Engineer: How does a binder cover exposed hydrophobic side chains while satisfying the charges and backbone groups around them? This site on the isochorismatase family protein YcdL, from Pseudomonadota, poses that problem.

Target: MLAKGSWDYQLVDELVPQPGDIVLPKPRYSGFFNTPLDSILRSRGIRHLVFTGIATNVCVESTLRDGFFLEYFGVVLEDATHQAGPKFAQKAALFNIETFFGWVSDVETFCDALSPTSFAHIA

Starting nanobody: QLQLVESGGGLVQAGGSLRLSCTASGSTGLMGWFRQGPGKEREFVASIGWSRDRTYYVDSVKGRFTISRDNAKNTLYLQMNSLKSEDTAVYYCAAKPLFGGPPYYHWGKGTRVTVSS

Computed backbone of the complex, before any changes:
């Protein structure tokens, strides 16, 4: 979900960073765990997060849940994420997110309903 | 302050049908139904996401209950078919506000459903 190049892996071509994007190496699945993500977001006054990428039930869910514990408000775009493993893992992850930790939307609905709230895109 | 008002409860014979409604005072994200039977804890029944295609049901009601929503009317529905005596409960509407704030639930006061054998 955070775009990350480790010494063992490369960024996929379709996720090439754009100017102004921040690329954070992460040591575990959560983008918050042992990274400067929280400090960067707070310094920019960002509390609302939108999530895309893979895997829904691994990096996406773990980062969104850590964000919830740090008082961020996270939305996952279900049509812009995909599970690791069988289809039930997607449904279980989205249930947990929507029911307990944040929101589930889709690209079109989110963009149509978007207020002037500042969001950080976590990919 | 988001307010939720349930309606449509009543007495119905086993095997019958009933449709519950819940009207919200404003736009909502996730909406759902919970129920509390006599002497029991409140339990999840069904939920529906903003997109309406994302629905969840407790196993005991799958195939019998259908949750739906009309976002233009801020209204949530529960169509209850093939009702059983164990479905007797007070049914509560629950909702999260539309995103952009804390993801805390608001609750209605409930509507009573009694299923007689």
């Amino acid at each position: 979900m955070l775009a990350k190049g480790s010494w063992d892996y490369q960024l996929v071509d379709e996720l090439v960073p754009q100017p102004g994007d921040i690329v954070l190496p992460k040591p575990r699945y959560s983008g918050f765990f042992n990274t400067p993500l929280d400090s960067i977001l707070r310094s920019r006054g960002i509390r609302h997060l939108v999530f895309t990428g893979i895997a829904t039930n691994v990096c996406v869910e773990s980062t969104l849940r850590d964000g919830f514990f740090l008082e961020y408000f996270g939305v996952v775009l279900e049509d812009a994420t995909h599970q690791a493993g069988p289809k039930f893992a997607q449904k279980a992850a989205l249930f947990n997110i929507e029911t307990f930790f944040g929101w589930v939307s889709d690209v079109e609905t989110f963009c149509d309903a978007l207020s002037p709230t500042s969001f950080a895109h976590i990919a | 302050q988001l307010q939720l008002v349930e309606s449509g409860g009543g007495l119905v014979q086993a095997g019958g049908s009933l449709r519950l409604s819940c009207t919200a005072s404003g736009s909502t994200g996730l909406m759902g139904w919970f129920r509390q039977g006599p002497g029991k804890e409140r339990e999840f029944v069904a939920s529906i996401g903003w997109s309406r295609d994302r629905t969840y049901y407790v196993d005991s009601v799958k195939g019998r209950f259908t949750i739906s929503r009309d976002n233009a009317k801020n209204t949530l529905y529960l169509q209850m078919n093939s009702l059983k005596s164990e479905d007797t409960a007070v049914y509560y509407c629950a909702a999260k506000p539309l995103f952009g704030g804390p993801p805390y639930y608001h609750w209605g006061k409930g509507t009573r459903v009694t299923v007689s054998s």

Analyst: The structures and binding changes here are computed predictions, not observations. Numbering is sequential along each chain, not an antibody scheme. Each mutant is built on and compared with the reference, the best design so far.

Engineer: Which binds more strongly, the start or a mutant with glycine 49 to tyrosine, tyrosine 56 to serine, proline 103 to leucine and tyrosine 105 to histidine?

Analyst: The start, by a wide predicted margin. Its Tyr56 rests against target Lys91 and Phe95, Pro103 meets target Phe68 and Trp103, and Tyr105 hydrogen-bonds to the target's Thr99 backbone. The mutant cannot be placed reliably, and no single substitution can be blamed.

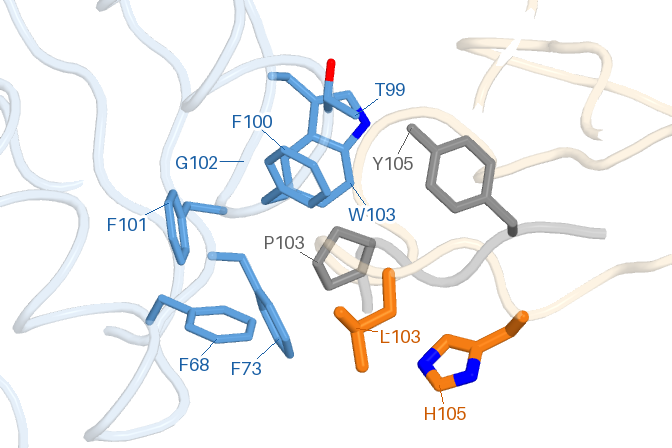
Proline 103 to leucine and tyrosine 105 to histidine, old side chains gray and new orange, with target Phe68, Thr99 and Trp103 in blue. Each close-up shows one of several predicted models, with close polar atoms joined by dashes; the text goes by what most predictions agree on, which may be fewer bonds.

Engineer: Is leucine 98 to proline likely to strengthen binding?

Analyst: Yes, that is the prediction, so it joins the reference. Either residue only grazes target Trp103, leaving the gain unexplained by contacts. Proline may stiffen this loop, CDR3.

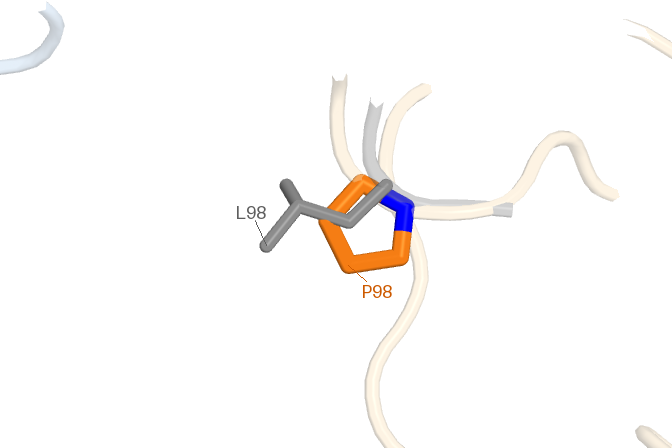
Leucine 98 to proline, with no target residue near enough to draw.

Engineer: Can I order tyrosine 56 to isoleucine without losing binding?

Analyst: No, predicted binding drops. Isoleucine keeps the contact with target Phe95 but loses Lys91, perhaps because it is too short to span both.

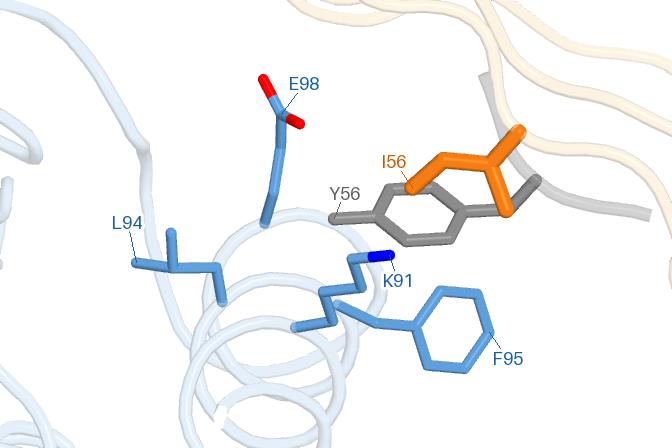
Tyrosine 56 to isoleucine, near target Lys91 and Phe95.

Engineer: Rank glycine 49 to aspartate, arginine 52 to serine, tyrosine 56 to glycine and proline 97 to alanine, together, against the reference.

Analyst: The reference is predicted to bind far more strongly. The mutant has no dependable binding mode. Removing the Tyr56 ring may contribute, but its effect isn't isolated.

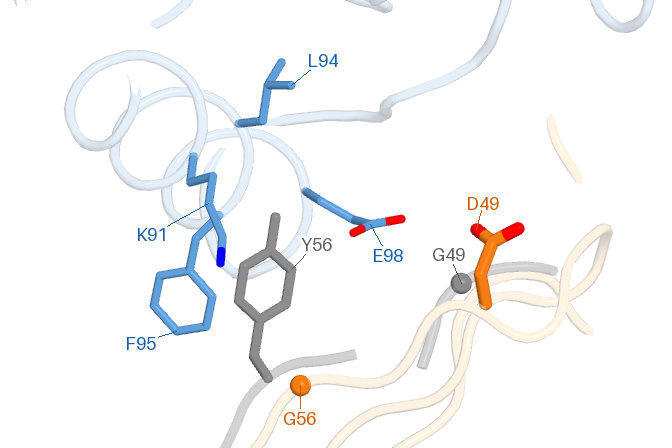
Tyrosine 56 to glycine and glycine 49 to aspartate, near target Phe95 and Glu98.

Engineer: Is proline 97 to tryptophan likely to help?

Analyst: No, modelled binding weakens. The backbone hydrogen bond to target Trp103 disappears, the new ring finds no lasting partner, and the binder shifts. Its bulk probably suits this loop poorly.

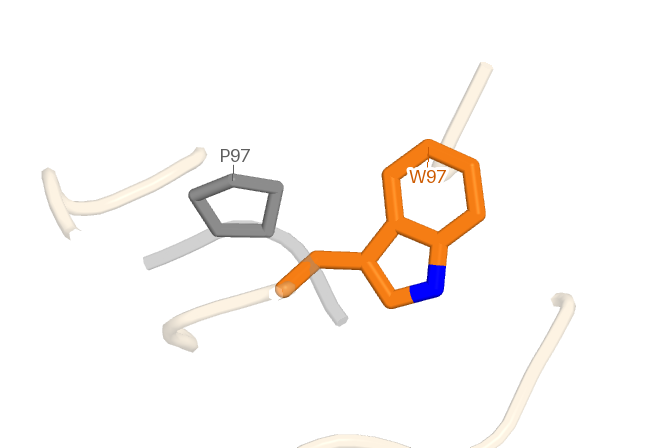
Proline 97 to tryptophan, with no target residue near enough to draw.

Engineer: Can I safely combine leucine 30 to aspartate, arginine 52 to tyrosine, tyrosine 56 to phenylalanine and lysine 96 to arginine?

Analyst: No, binding is expected to fall. Asp30, in CDR1, brings a negative charge beside target Glu98, and Phe56 loses target Lys91. Either could hurt. Arg96 preserves lysine's hydrogen bonds to the target backbone at Glu98 and Gly102.

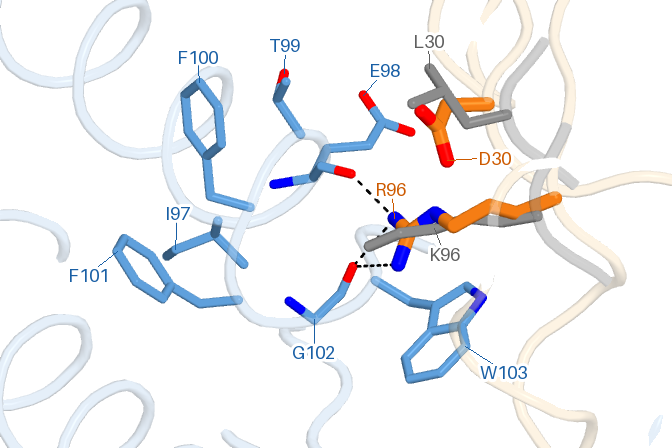
Lysine 96 to arginine and leucine 30 to aspartate, near target Glu98 and Gly102.

Engineer: How does a mutant with leucine 30 to arginine, tyrosine 56 to aspartate, lysine 96 to arginine and proline 103 to serine rank?

Analyst: Below the reference in predicted binding. Arg30 gains a salt bridge with target Glu98, but position 56 lets go of target Lys91 and Phe95, and position 103 of target Phe73 and Trp103. Lost packing plausibly outweighs the charge pair.

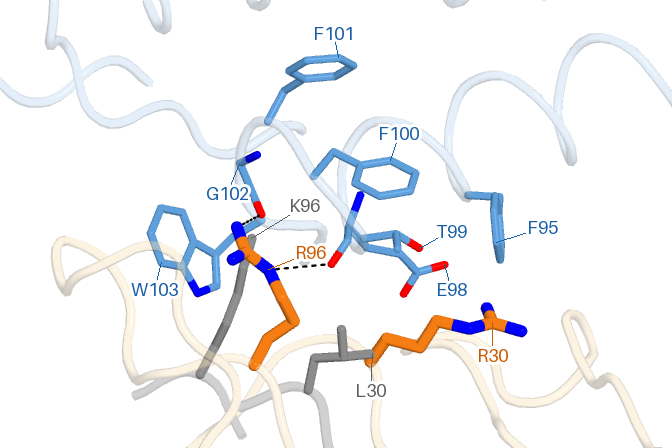
Lysine 96 to arginine and leucine 30 to arginine, near target Phe95 and Glu98.

Engineer: Is glycine 100 to proline likely to strengthen binding?

Analyst: Yes, computed binding improves, making this the reference. Glycine only brushes target His48. Proline hydrogen-bonds to it through the backbone and nestles against target Phe73, Val75, Trp103 and Phe119. The binder shifts and its Phe99 loses some packing, but covering that hydrophobic patch apparently repays the cost.

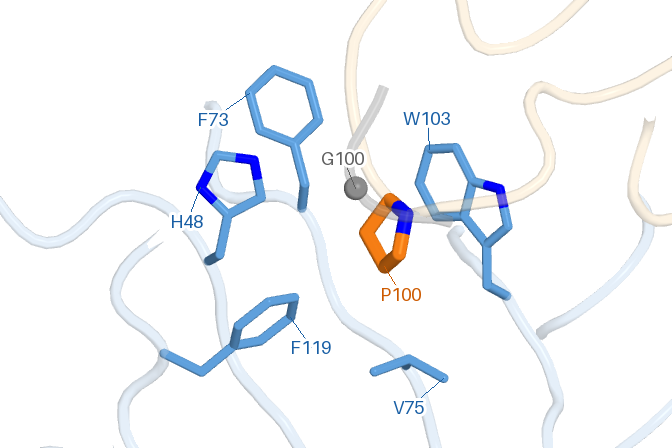
Glycine 100 to proline, near target His48, Phe73, Val75, Trp103 and Phe119.

Engineer: Can I order lysine 96 to arginine, proline 97 to glycine, glycine 101 to proline and tyrosine 105 to leucine together without worry?

Analyst: No, predicted binding falls sharply, and no trustworthy complex emerges. Leucine cannot make tyrosine's side-chain hydrogen bond to target Thr99, and moving prolines may reshape CDR3, but the cause is unresolved.

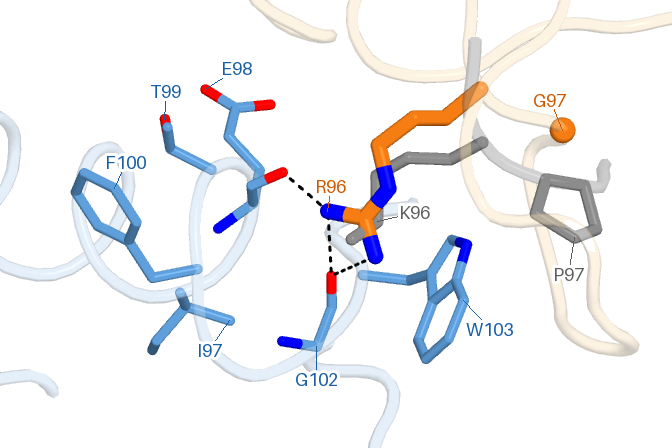
Lysine 96 to arginine and proline 97 to glycine, near target Glu98 and Trp103.

Engineer: Rank leucine 30 to phenylalanine, serine 51 to arginine, proline 97 to glycine and phenylalanine 99 to leucine, combined, against the reference.

Analyst: The mutant appears stronger in the predictions, so all four carry forward. Unlike serine, Arg51 in CDR2 reaches the target, forming salt bridges with Asp79 and Asp106. Leu99 takes over position 97's backbone hydrogen bonding to target Trp103 and touches target Phe110 as well as Ala113. Phe30, like leucine, lies against target Glu98. No one substitution can claim the gain.

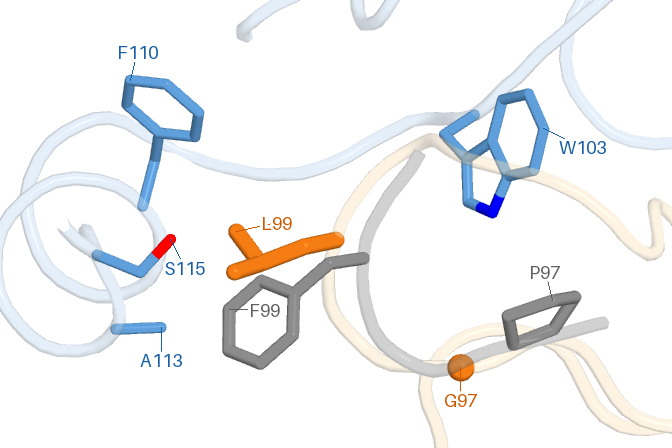
Phenylalanine 99 to leucine and proline 97 to glycine, near target Trp103, Phe110 and Ala113.

Engineer: Is tyrosine 104 to phenylalanine likely to tighten binding?

Analyst: No, it is predicted to be neutral, so tyrosine stays. The ring trades target Phe68 and Phe73 for the stretch from Thr99 to Gly102 while keeping Trp103, suggesting the hydroxyl is dispensable.

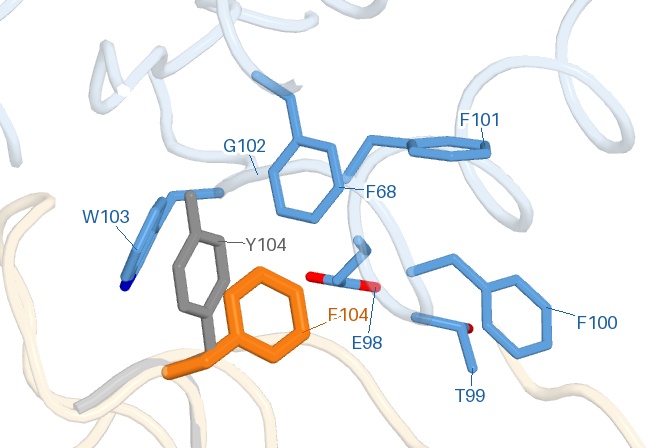
Tyrosine 104 to phenylalanine, near target Phe68, Phe101 and Trp103.

Engineer: Can I order tyrosine 56 to tryptophan without losing binding?

Analyst: No, expect a drop. Tryptophan still touches target Lys91 and Phe95, but lacks the hydrogen bonds that tyrosine makes to their backbone in this reference. Here the hydroxyl seems to matter.

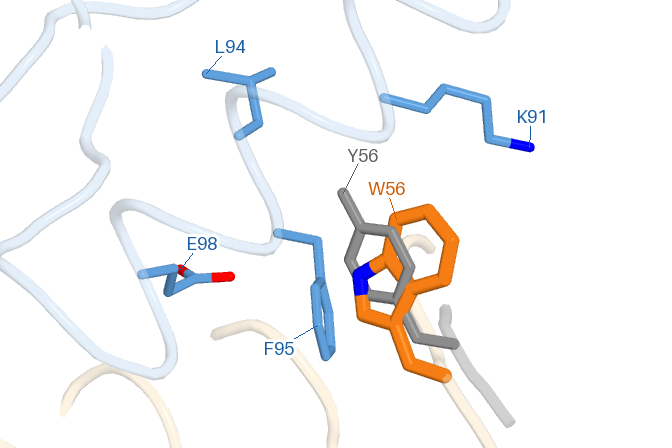
Tyrosine 56 to tryptophan, near target Lys91, Leu94 and Phe95.

Engineer: Which binds more strongly, tyrosine 104 to glutamate or the reference?

Analyst: The reference, as modelled. Glutamate gives up the packing against target Phe68, Phe73 and Trp103, probably because a carboxylate prefers water to that aromatic surface.

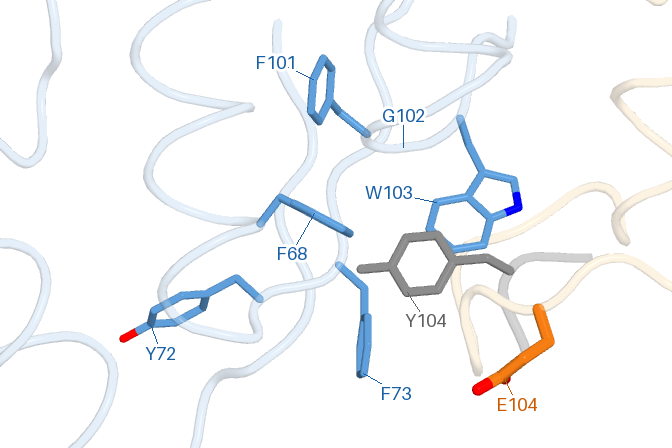
Tyrosine 104 to glutamate, near target Phe68, Phe73 and Trp103.

Engineer: Is arginine 51 to glutamine likely to help?

Analyst: No, predicted binding is about level, and arginine stays. A hydrogen bond to target Asp106 replaces the salt bridges, so a neutral polar group apparently suffices.

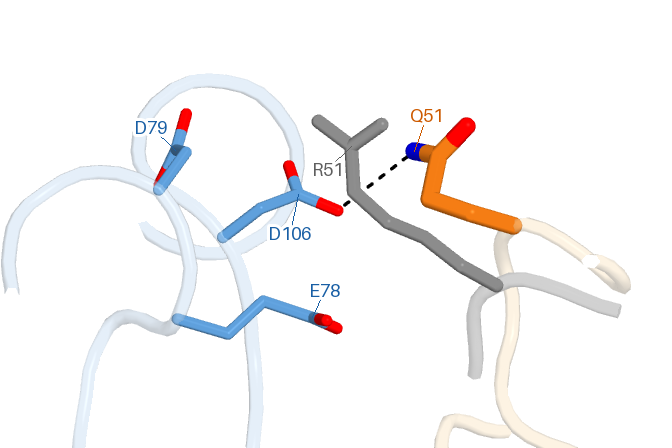
Arginine 51 to glutamine, near target Asp79 and Asp106.

Engineer: Is phenylalanine 30 to lysine safe to order?

Analyst: No, computed binding declines. Lysine still lies against target Glu98 and adds a hydrogen bond to Thr99, but forms no salt bridge. Meanwhile binder Arg54 loses target Leu94, and binder Thr55 loses its backbone bond to target Lys91, which may explain the decline.

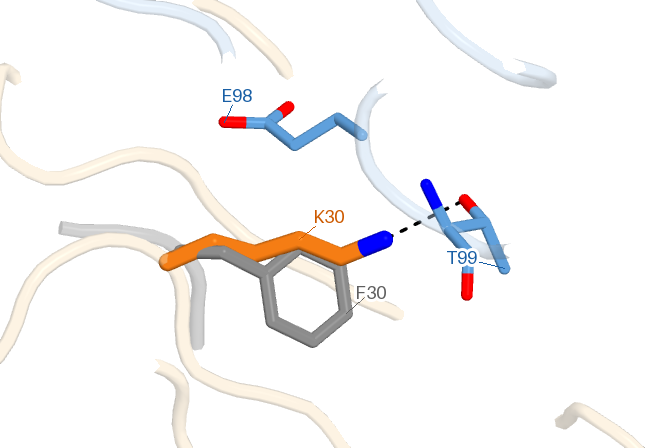
Phenylalanine 30 to lysine, near target Glu98 and Thr99.

Engineer: Rank tryptophan 50 to serine, leucine 99 to methionine, tyrosine 104 to glutamine and tyrosine 105 to phenylalanine, together, against the reference.

Analyst: The reference is far stronger in the predictions. Met99 loses the backbone bond to target Trp103 and the packing against Phe110 and Ala113. Gln104 leaves the aromatic patch, and Phe105 touches target Thr99 without hydrogen bonding. Position 50 makes little contact either way. The losses probably add up.

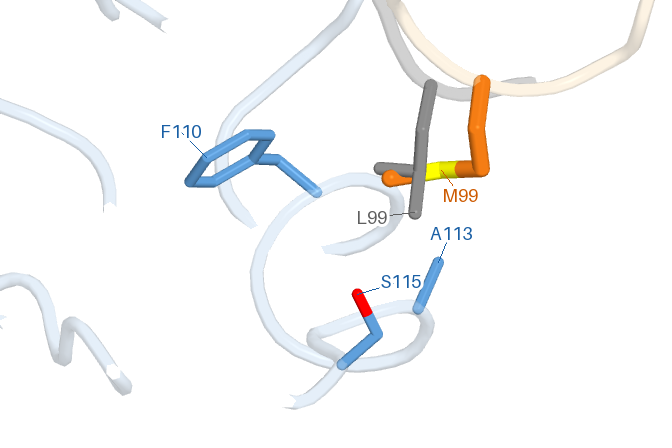
Leucine 99 to methionine, near target Phe110 and Ala113.

Engineer: Is proline 100 to leucine likely to strengthen binding?

Analyst: No, it is predicted to weaken it. Leucine keeps target Val75 and reaches Phe110, but loses Phe73, Trp103 and Phe119. Proline's compact, constrained shape seems to matter beyond hydrophobicity.

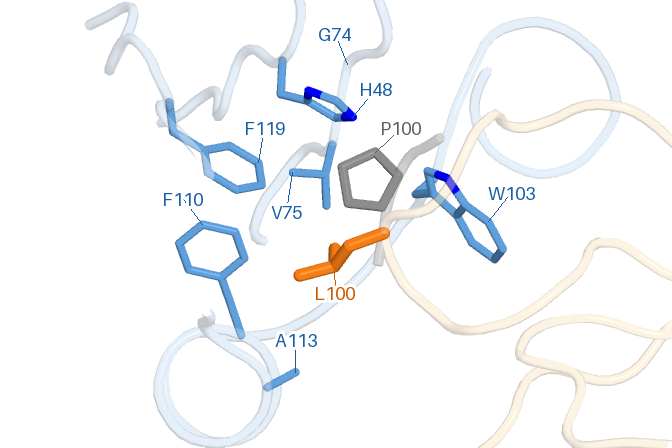
Proline 100 to leucine, near target Val75, Trp103, Phe110 and Phe119.

Engineer: Which design is best overall?

Analyst: The reference carrying Phe30, Arg51, Gly97, Pro98, Leu99 and Pro100. It is predicted to bind far better than the start, with moderate confidence in its interface.

Sequence: QLQLVESGGGLVQAGGSLRLSCTASGSTGFMGWFRQGPGKEREFVASIGWRRDRTYYVDSVKGRFTISRDNAKNTLYLQMNSLKSEDTAVYYCAAKGPLPGPPYYHWGKGTRVTVSS

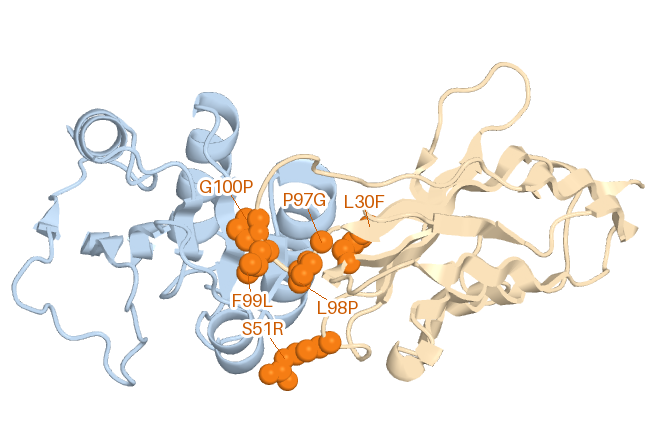
The final complex, target pale blue and binder pale orange, with side chains that differ from the start as orange spheres.

Engineer: What does this target want from a binder?

Analyst: The predictions favor a CDR3 that covers the hydrophobic surface around target Trp103, with proline at binder positions 98 and 100, an aromatic ring at 104, and leucine at 99, though leucine's contribution isn't isolated. They also favor hydrogen bonds to the target backbone, most clearly from Tyr56, with Lys96 and Tyr105 supplying others. Binder Arg54 pairs with target Glu78 and Glu98, while position 51 accepts arginine or glutamine. They argue against replacing Tyr56 or Pro100, and against tryptophan at 97, glutamate at 104 or lysine at 30.